Scientist: The target is a DUF1476 domain-containing protein from Pseudomonadota, possibly just one domain of it: MGRLFEDRERAEELLFARSEEARFLAHCNALRKLAAYAGERRGLDMQATETYAETLISLSVEGHRDAELLEQVRADIAARNDTIDASEMTAVFGRCLASAAEEMRATR

The starting binder is this antibody Fv: VH: EVQLVESGGGLVQPGGSLRLSCAASGFTISYGIMHWVRQAPGKGLEWVGAISPSSGYTNYADSVKGRFTISADTSKNTAYLQMNSLRAEDTAVYYCARSDIPWFWQVFLYWGQGTLVTVSS VL: DIQMTQSPSSLSASVGDRVTITCRASQVIWNWLAWYQQKPGKAPKLLIYAADTLESGVPSRFSGSGSGTDFTLTISSLQPEDFATYYCQQTFSSLDTFGQGTKVEIK

Co-folded model of the target and the binder:
């Protein structure tokens, strides 16, 4: 619970002063990290994981909300007889956002 | 410094057409989603639809699907709402609003001032 | 479509009163909910996102609570400038929907 809010707050702080393009790229990178997490849980190989990442990014660019993407990822993990509840899925994505934001800061 | 300015509202007869514009400044519309929200006099907010300017994908509320078309011209940093087959119930103030794709909560932080569309004979 | 039902439709209260407005979603939306304030003749203004997080510059007398399907906006001590209509919005689905609004009138 506290780590979930801390990661989101951290990402927001790191991205607040950045350009729209930088925030867009950080969000795409966060989706790549989410796809990697899901790929490991689903047993995907590297090529399938990259395809999954591109799919998530495409849906986001088309205007799908993060909440919709997280529910899709949860469903895809569940299809492999593995489970993750919505709270944990959100926490994972929060960590992905924080990690992507830190990487953006480090490359200044 | 972010600003959205709607224009093109006015009086139109039922069955008529009207095109609204939403000019954006202080940001590039390509990196987000542009939304249209309307409000009939004395009534609540009703989402109309949205466009992703970078992909061209659109989505619409059932109440306007097939009659309204949203488009964008990124070179002019402007979104458009083409309204056809207008009905009296389409009378409303039309707002454009913006949500950032990269913002985790994706809320409507920026709104225009609105433009009034009156459909009356 | 996710239906958002607000209650009450309107209310009258005195300066200093505690005001509570509720919003119910037709399905679980976890904490993907925003609250907006709209004054006559103006565009809506974001107050709260993620059910309970105040937007920058919003007075601390405003607070949000709830998760799942039931959400509450509270004004702890009503001020004259809080005369407005308040809307909830689910931010879960890209087919956006708003509650019907709650008009707050100052006695």
């Amino acid at each position: 619970m506290g780590r979930l809010f801390e990661d989101r707050e951290r990402a927001e702080e790191l991205l607040f002063a950045r350009s729209e393009e930088a925030r867009f790229l950080a969000h795409c990178n966060a989706l790549r990290k989410l796809a990697a997490y899901a790929g490991e849980r689903r047993g995907l190989d590297m090529q399938a994981t990259e395809t999954y990442a591109e799919t998530l990014i495409s849906l986001s660019v088309e205007g799908h909300r993060d909440a919709e993407l997280l529910e899709q990822v949860r469903a895809d993990i569940a299809a492999r007889n593995d489970t993750i509840d919505a709270s944990e899925m959100t926490a994972v994505f929060g960590r992905c956002l924080a990690s992507a934001a830190e990487e953006m800061r480090a490359t200044r | 410094e972010v600003q959205l300015v709607e224009s093109g509202g006015g009086l139109v007869q039922p069955g008529g057409s009207l095109r609204l514009s939403c000019a954006a400044s202080g940001f590039t519309i390509s990196y987000g989603i542009m939304h249209w929200v309307r409000q009939a006099p004395g009534k609540g907010l009703e989402w109309v639809g949205a466009i992703s300017p970078s992909s061209g994908y659109t989505n619409y509320a059932d109440s306007v699907k097939g009659r309204f078309t949203i488009s964008a011209d990124t070179s002019k940093n402007t979104a458009y709402l083409q309204m056809n087959s207008l009905r009296a119930e389409d009378t409303a103030v039309y707002y454009c609003a913006r949500s950032d794709i990269p913002w985790f909560w994706q809320v409507f932080l920026y709104w225009g001032q609105g433009t009034l569309v009156t459909v009356s004979s | 479509d996710i239906q958002m039902t607000q209650s009450p439709s309107s209310l009258s209260a005195s300066v200093g009163d505690r005001v509570t407005i509720t919003c119910r979603a037709s399905q679980v939306i976890w904490n993907w909910l925003a609250w907006y304030q709209q004054k006559p003749g103006k565009a809506p203004k974001l107050l709260i996102y993620a059910a309970d997080t105040l937007e920058s510059g919003v007075p601390s007398r405003f607070s949000g609570s709830g998760s799942g399907t039931d959400f509450t906006l509270t004004i702890s001590s009503l001020q004259p400038e809080d005369f407005a209509t308040y809307y909830c919005q689910q931010t879960f689905s890209s087919l956006d929907t708003f509650g019907q609004g709650t008009k707050v009138e100052i006695k």

Where does it sit?

Colleague: On a mostly helical surface. I'll prefix heavy- and light-chain residues with H: and L:, numbered sequentially along each chain, and leave target residues bare. The heavy chain covers E20, R23, F24 and the stretch from V61 to D66, and also reaches R8 and E12. The light chain meets R65, A67, E68 and E71. The structures, and every verdict on whether binding strengthens, weakens or holds, come from computation rather than measurement.

Scientist: What happens with H:Y57F and L:S94H together?

Colleague: H:Y57 in CDR-H2 rests against E62, and L:S94 in CDR-L3 hydrogen-bonds to E68 through both backbone and side chain. Predicted affinity rises, and this design becomes the parent sequence. H:F57 still rests on E62, while L:H94 keeps both bonds and adds packing against H64 and E68, although H:D100 loses its salt bridge to R23. Histidine plausibly helps by offering a ring as well as a polar group, but neither mutation is tested alone.

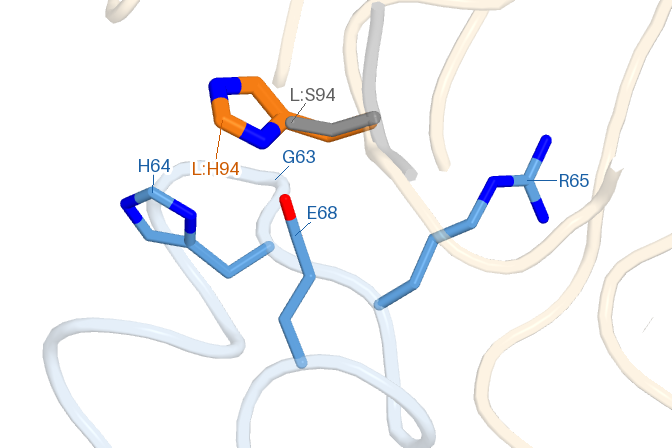
L:S94H beside target H64, R65 and E68, with the old side chain gray, the new one orange and target residues blue. Throughout, dashed lines are the polar contacts of just the one model drawn; only those that persist from model to model count as bonds in the text.

Scientist: And L:N31E, in CDR-L1?

Colleague: L:N31 only grazes F5. Computed binding goes down sharply, and the design has no reliable pose. A charge beside a hydrophobic ring may be costly, but so faint a contact hardly explains the size of the loss.

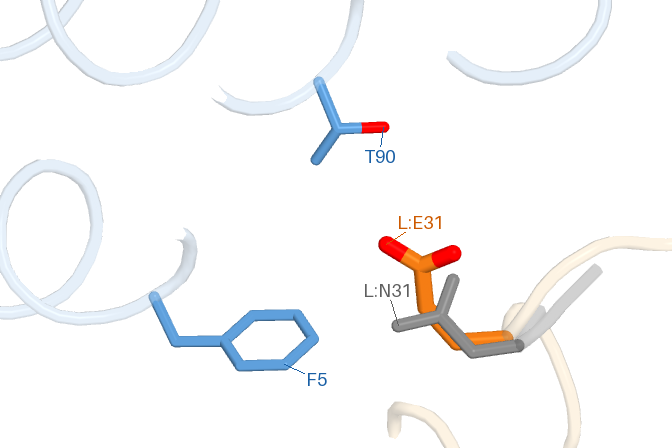
L:N31E laid onto the earlier design's pose, near target F5 and T90.

Scientist: How about H:I101L, L:F92H and L:S93T?

Colleague: H:I101 in CDR-H3 has no lasting target contact. In CDR-L3, L:F92 lies against A67 and E71, and the backbone of L:S93 bonds to R65. The predicted effect is strongly negative, with no dependable placement of the antibody. A more polar ring at L:92 might pack less well, or a branched L:93 might disturb the loop, but the mutations can't be separated.

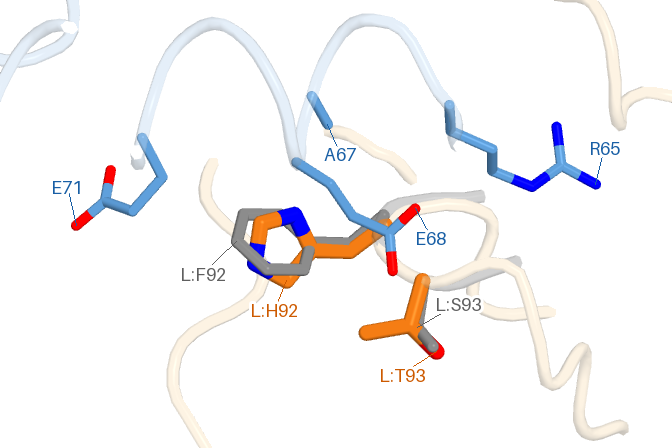
L:F92H and L:S93T overlaid on the earlier pose, with target R65, A67, E68 and E71.

Scientist: What do H:N59S and L:T53I do?

Colleague: Both sites are peripheral: H:N59 in CDR-H2 brushes E62, and L:T53 in CDR-L2 brushes E9. Predicted affinity falls steeply, and the binding mode becomes uncertain. Isoleucine removes a polar group near an acid, but these light contacts don't account for the result.

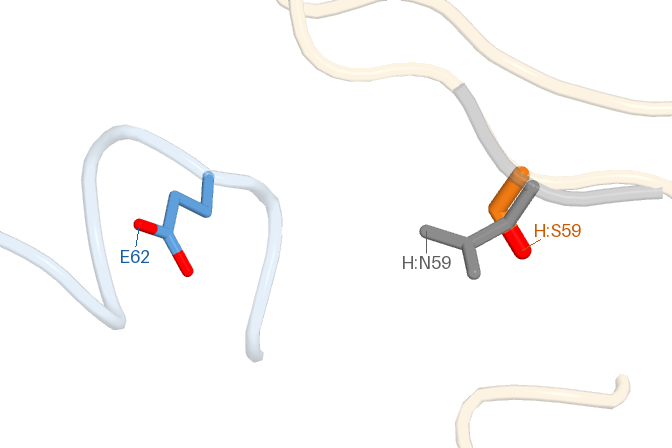
H:N59S placed on the earlier pose, next to target E62.

Scientist: What about H:I101T with L:S93V?

Colleague: In the parent sequence, H:I101 still makes no regular contact and L:S93 still offers its backbone to R65. The modelled interface deteriorates badly, leaving no trustworthy pose. Threonine and valine both branch close to the backbone, so L:93 may need an unbranched residue to hold the loop's shape. Both designs also change H:I101, though, so that remains a guess.

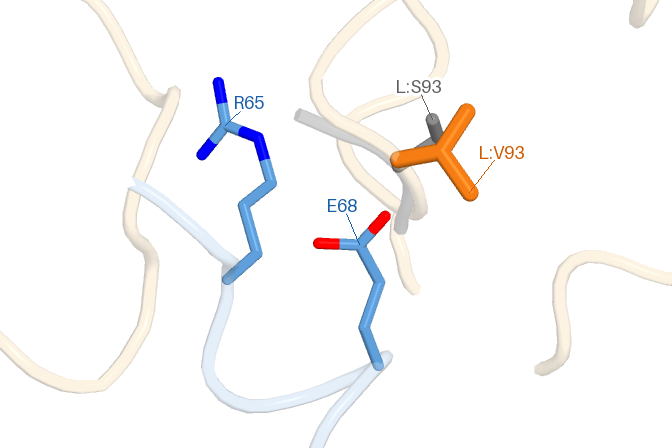
L:S93V superimposed on the earlier pose, with target R65 and E68.

Scientist: Take H:S54K, H:S55Y and H:Q106G.

Colleague: In CDR-H2, H:S54 skims V61, while H:S55 packs against it and bonds to its backbone. H:Q106 in CDR-H3 lies on R65 and D66 and hydrogen-bonds to both. Computed binding goes down. H:K54 finds no stable partner, H:Y55 covers F24 and V61 without the serine's bond, and H:G106 scarcely reaches R65. Losing the glutamine's polar network is a likely cost, though the CDR-H2 mutations may share the blame.

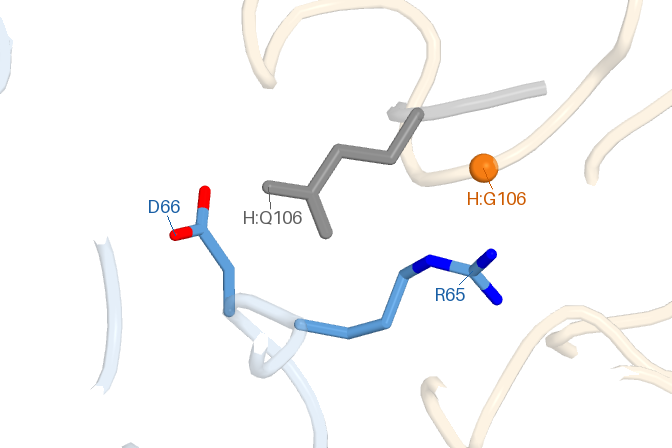
H:Q106G with target R65 and D66.

Scientist: And L:T53N alone?

Colleague: The threonine sits at the rim, just touching E9. The modelled interface improves, making this the new parent sequence. L:N53 touches E9 just as lightly, but L:W30 gains a hydrogen bond to E71 and L:F92 adds packing on E68, while H:F27 eases off E20. The benefit may come from a small repositioning of the light chain, since the local contact doesn't explain it.

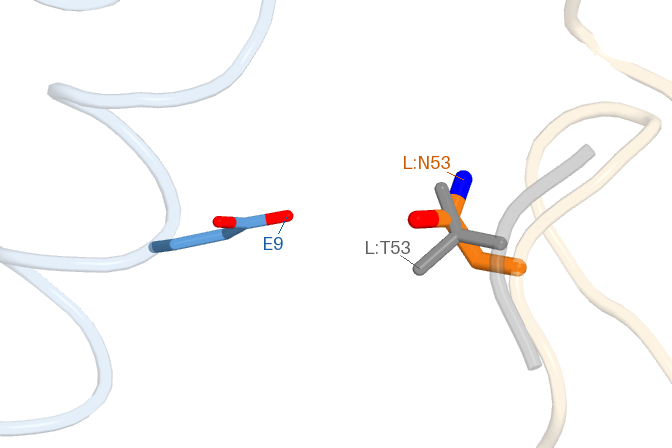
L:T53N near target E9.

Scientist: How does L:N31E fare on this parent sequence?

Colleague: Here L:N31 packs against F5. The predicted effect is heavily negative, again without a credible pose. Glutamate seems to suit these surroundings poorly, perhaps because its charge is hard to accommodate between F5 and the neighboring antibody residues.

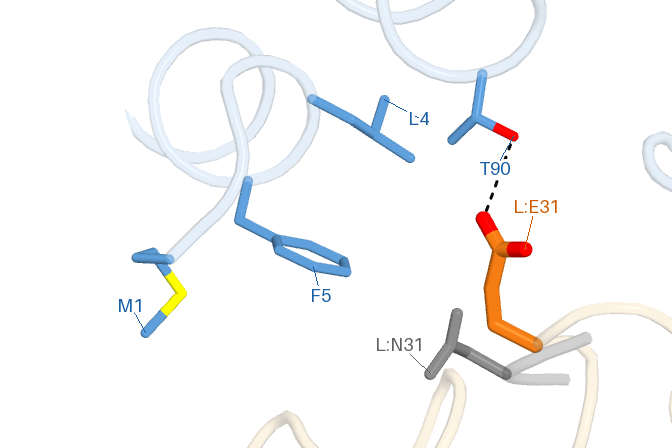
L:N31E laid onto the earlier pose, with target M1, L4, F5 and T90.

Scientist: And when L:N31E comes with L:W30Q and H:S99L?

Colleague: Besides L:N31 on F5, we have L:W30 bonding to E71 and resting on A86, and H:S99 in CDR-H3 with no persistent contact. Predicted affinity rises, and all three mutations enter the parent sequence. L:Q30 keeps the E71 bond but gives up A86, L:E31 lightly touches L4 and F5, and H:L99 grazes R65. H:D100 also no longer sits close to the like-charged E20, while L:T91 loosens from R65. Replacing the bulky tryptophan may give the glutamate room, though no design isolates that. A mutation that is harmful alone can belong to a favorable combination.

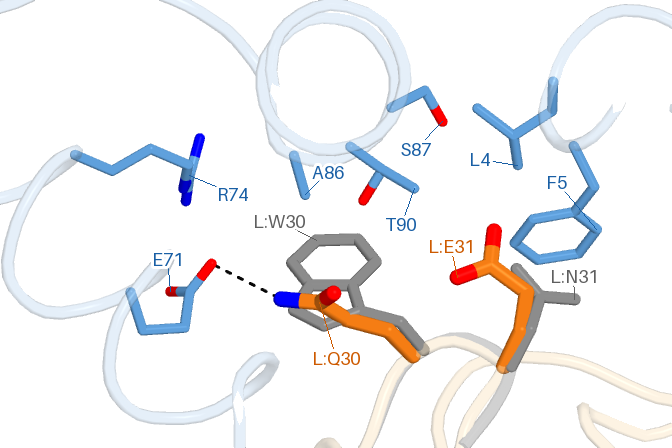
L:W30Q and L:N31E, with target residues including L4, F5, E71 and A86.

Scientist: What does L:T91E do in CDR-L3?

Colleague: L:T91 now makes only glancing contact with R65. Computed binding goes down. L:E91 merely brushes R65 and A67, forming no salt bridge, and L:S93 loses its backbone bond to R65. That arginine already pairs with L:D96 in the parent sequence, so another acid may pay for shedding water and get little back.

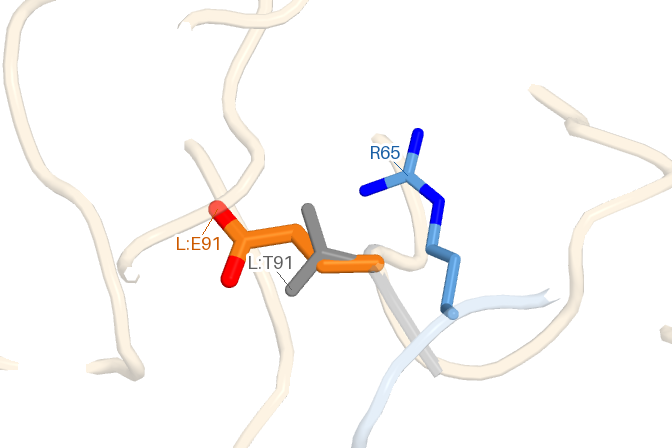
L:T91E beside target R65.

Scientist: And H:R98N with L:T91I?

Colleague: H:R98, at the base of CDR-H3, forms a salt bridge with E20, and L:T91 grazes R65. Predicted affinity is about unchanged, so the parent sequence stays. H:N98 loses the target, but L:I91 packs against R65 and H:T28 gains a hydrogen bond to E20. Gains may offset the lost bridge, or the bridge may contribute little.

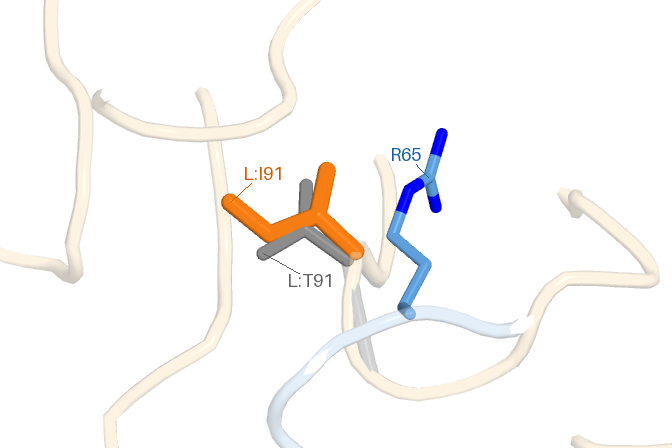
L:T91I beside target R65.

Scientist: What about H:W103D?

Colleague: That CDR-H3 tryptophan leans on H27. The predicted effect is neutral, and the mutation isn't kept. H:D103 has no consistent contact and L:S93 loses its bond to R65, but H:I101 settles on F24 and H:L99 on R65. Neighbors seem able to make up for the missing ring.

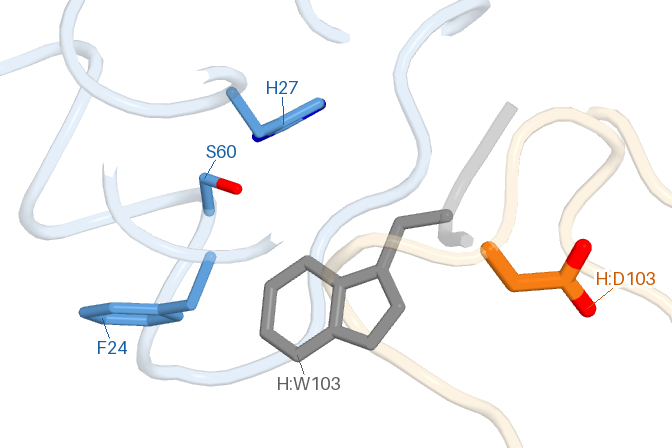
H:W103D with target F24, H27 and S60.

Scientist: And L:D52E, in CDR-L2?

Colleague: The aspartate just reaches M1. Computed binding holds level, so we keep L:D52. The longer glutamate packs against M1, but contact with a probably mobile chain end seems to be worth little.

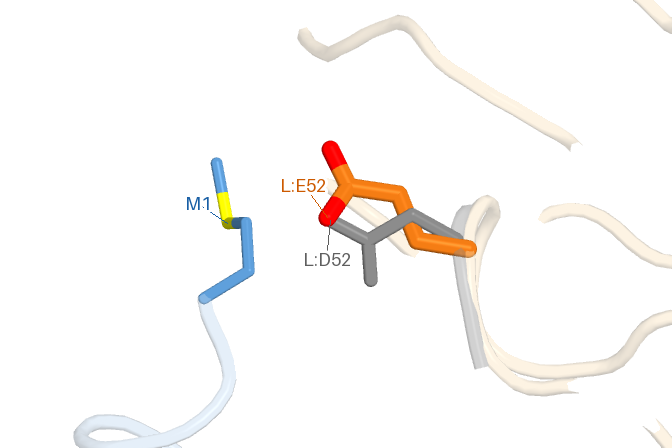
L:D52E near target M1.

Scientist: How do H:I101V and L:N53T behave together?

Colleague: H:I101 now packs on E20, and L:N53 skims F5 and E9. The modelled interface is of much the same quality, and neither mutation carries forward. H:V101 packs on R23 and bonds to it through its backbone, while L:T53 skims M1 and E9. Either valine offsets the return to threonine, or asparagine matters less in this background.

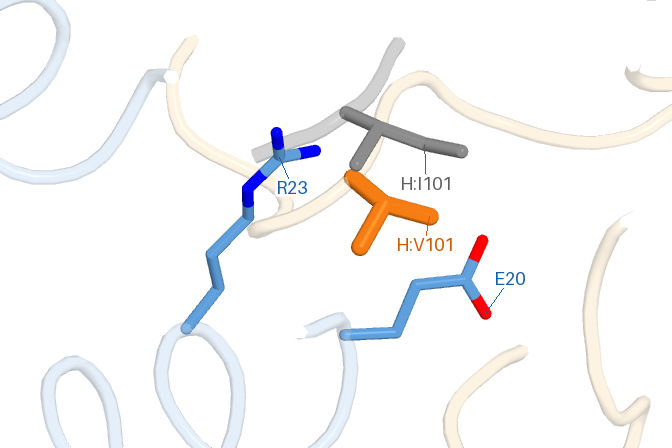
H:I101V with target E20 and R23.

Scientist: What about H:F27D and H:S52M?

Colleague: H:F27 in CDR-H1 brushes E20. H:S52 in CDR-H2 bonds to the V61 backbone and rests on E62. Predicted affinity falls. H:D27 puts a negative charge against E20, and H:M52 packs on V61 but loses the serine's bond, although H:S55 picks one up to that backbone. Charge repulsion and the loss of a small hydroxyl are both plausible causes.

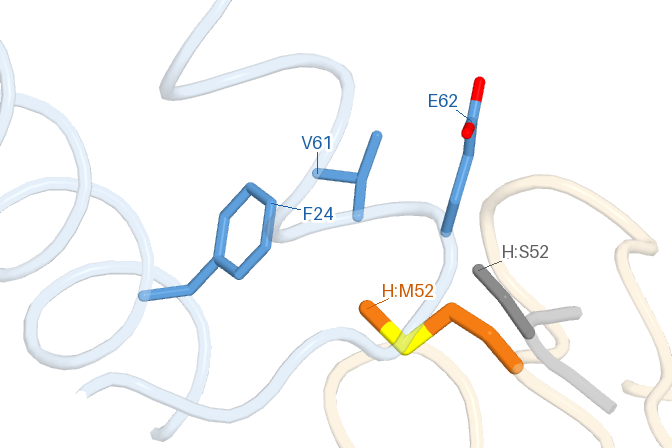
H:S52M with target F24, V61 and E62.

Scientist: And H:F104Y, in CDR-H3?

Colleague: H:F104 lies against A11, E12 and L15, with its backbone bonded to R8. Computed binding hardly moves, so phenylalanine stays. Tyrosine preserves those contacts and adds packing on R8 and target L97. The shared ring probably does the work, as the hydroxyl gains no hydrogen bond to the target.

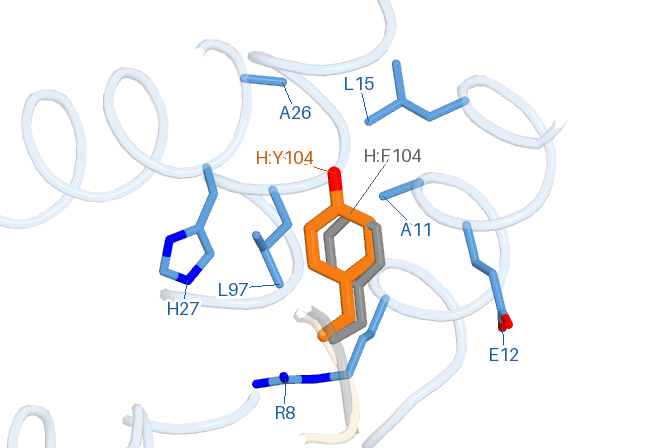
H:F104Y among target residues including R8, A11, E12, L15 and L97.

Scientist: What does L:T91L do?

Colleague: It replaces the threonine that lightly touches R65. The modelled interface deteriorates severely. L:L91 only grazes R65 and A67, while H:W103 loses H27 and H:W105 loses its packing on F5 and E9. Leucine may displace CDR-H3. Since isoleucine is tolerated, albeit alongside H:R98N, and glutamate isn't, this position may prefer threonine's branching next to the backbone.

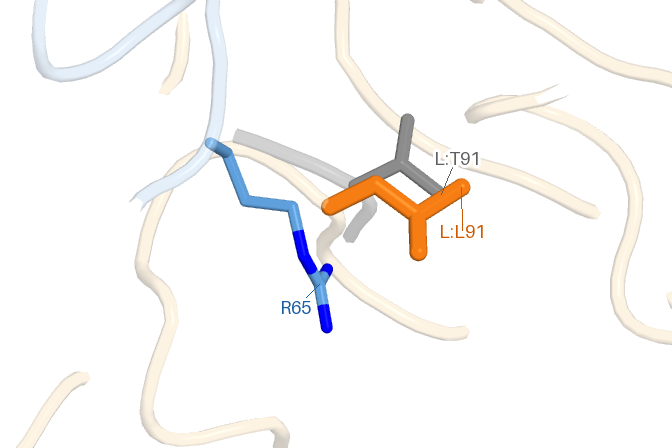
L:T91L beside target R65.

Scientist: Which design comes out best overall?

Colleague: The one carrying H:Y57F, H:S99L, L:W30Q, L:N31E, L:T53N and L:S94H. Its predicted affinity is far above the starting design's, and its interface is modelled with confidence. Its sequence is: VH: EVQLVESGGGLVQPGGSLRLSCAASGFTISYGIMHWVRQAPGKGLEWVGAISPSSGFTNYADSVKGRFTISADTSKNTAYLQMNSLRAEDTAVYYCARLDIPWFWQVFLYWGQGTLVTVSS VL: DIQMTQSPSSLSASVGDRVTITCRASQVIQEWLAWYQQKPGKAPKLLIYAADNLESGVPSRFSGSGSGTDFTLTISSLQPEDFATYYCQQTFSHLDTFGQGTKVEIK

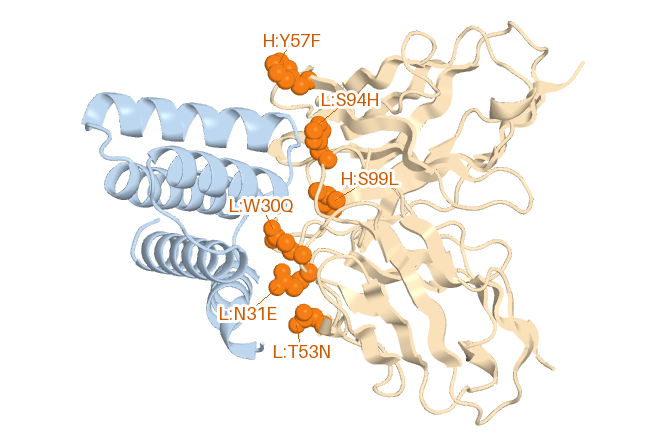
The whole final complex, with the target pale blue, the binder pale orange and side chains that differ from the start as orange spheres.

Scientist: So what does this target want from a binder?

Colleague: The predictions favor a polar network around R65, D66 and E68: glutamine at H:106, an acid at L:96, serine at L:93 and histidine at L:94, with L:Q30 bonding to E71. Aromatic rings supply the packing: H:Y31 on F24, H:F104 on A11 and L15, H:W105 and L:W32 on F5, and L:F92 on A67. A small hydroxyl at H:52 suits the V61 backbone. Several of these positions are never varied alone, so their roles are inferred from contacts. H:W103 and L:D52 look more forgiving.

The predictions disfavor leucine or glutamate at L:91, and L:N31E without its companion mutations. Less certainly, they argue against branching at L:93, removing the H:106 side chain and placing an acid against E20.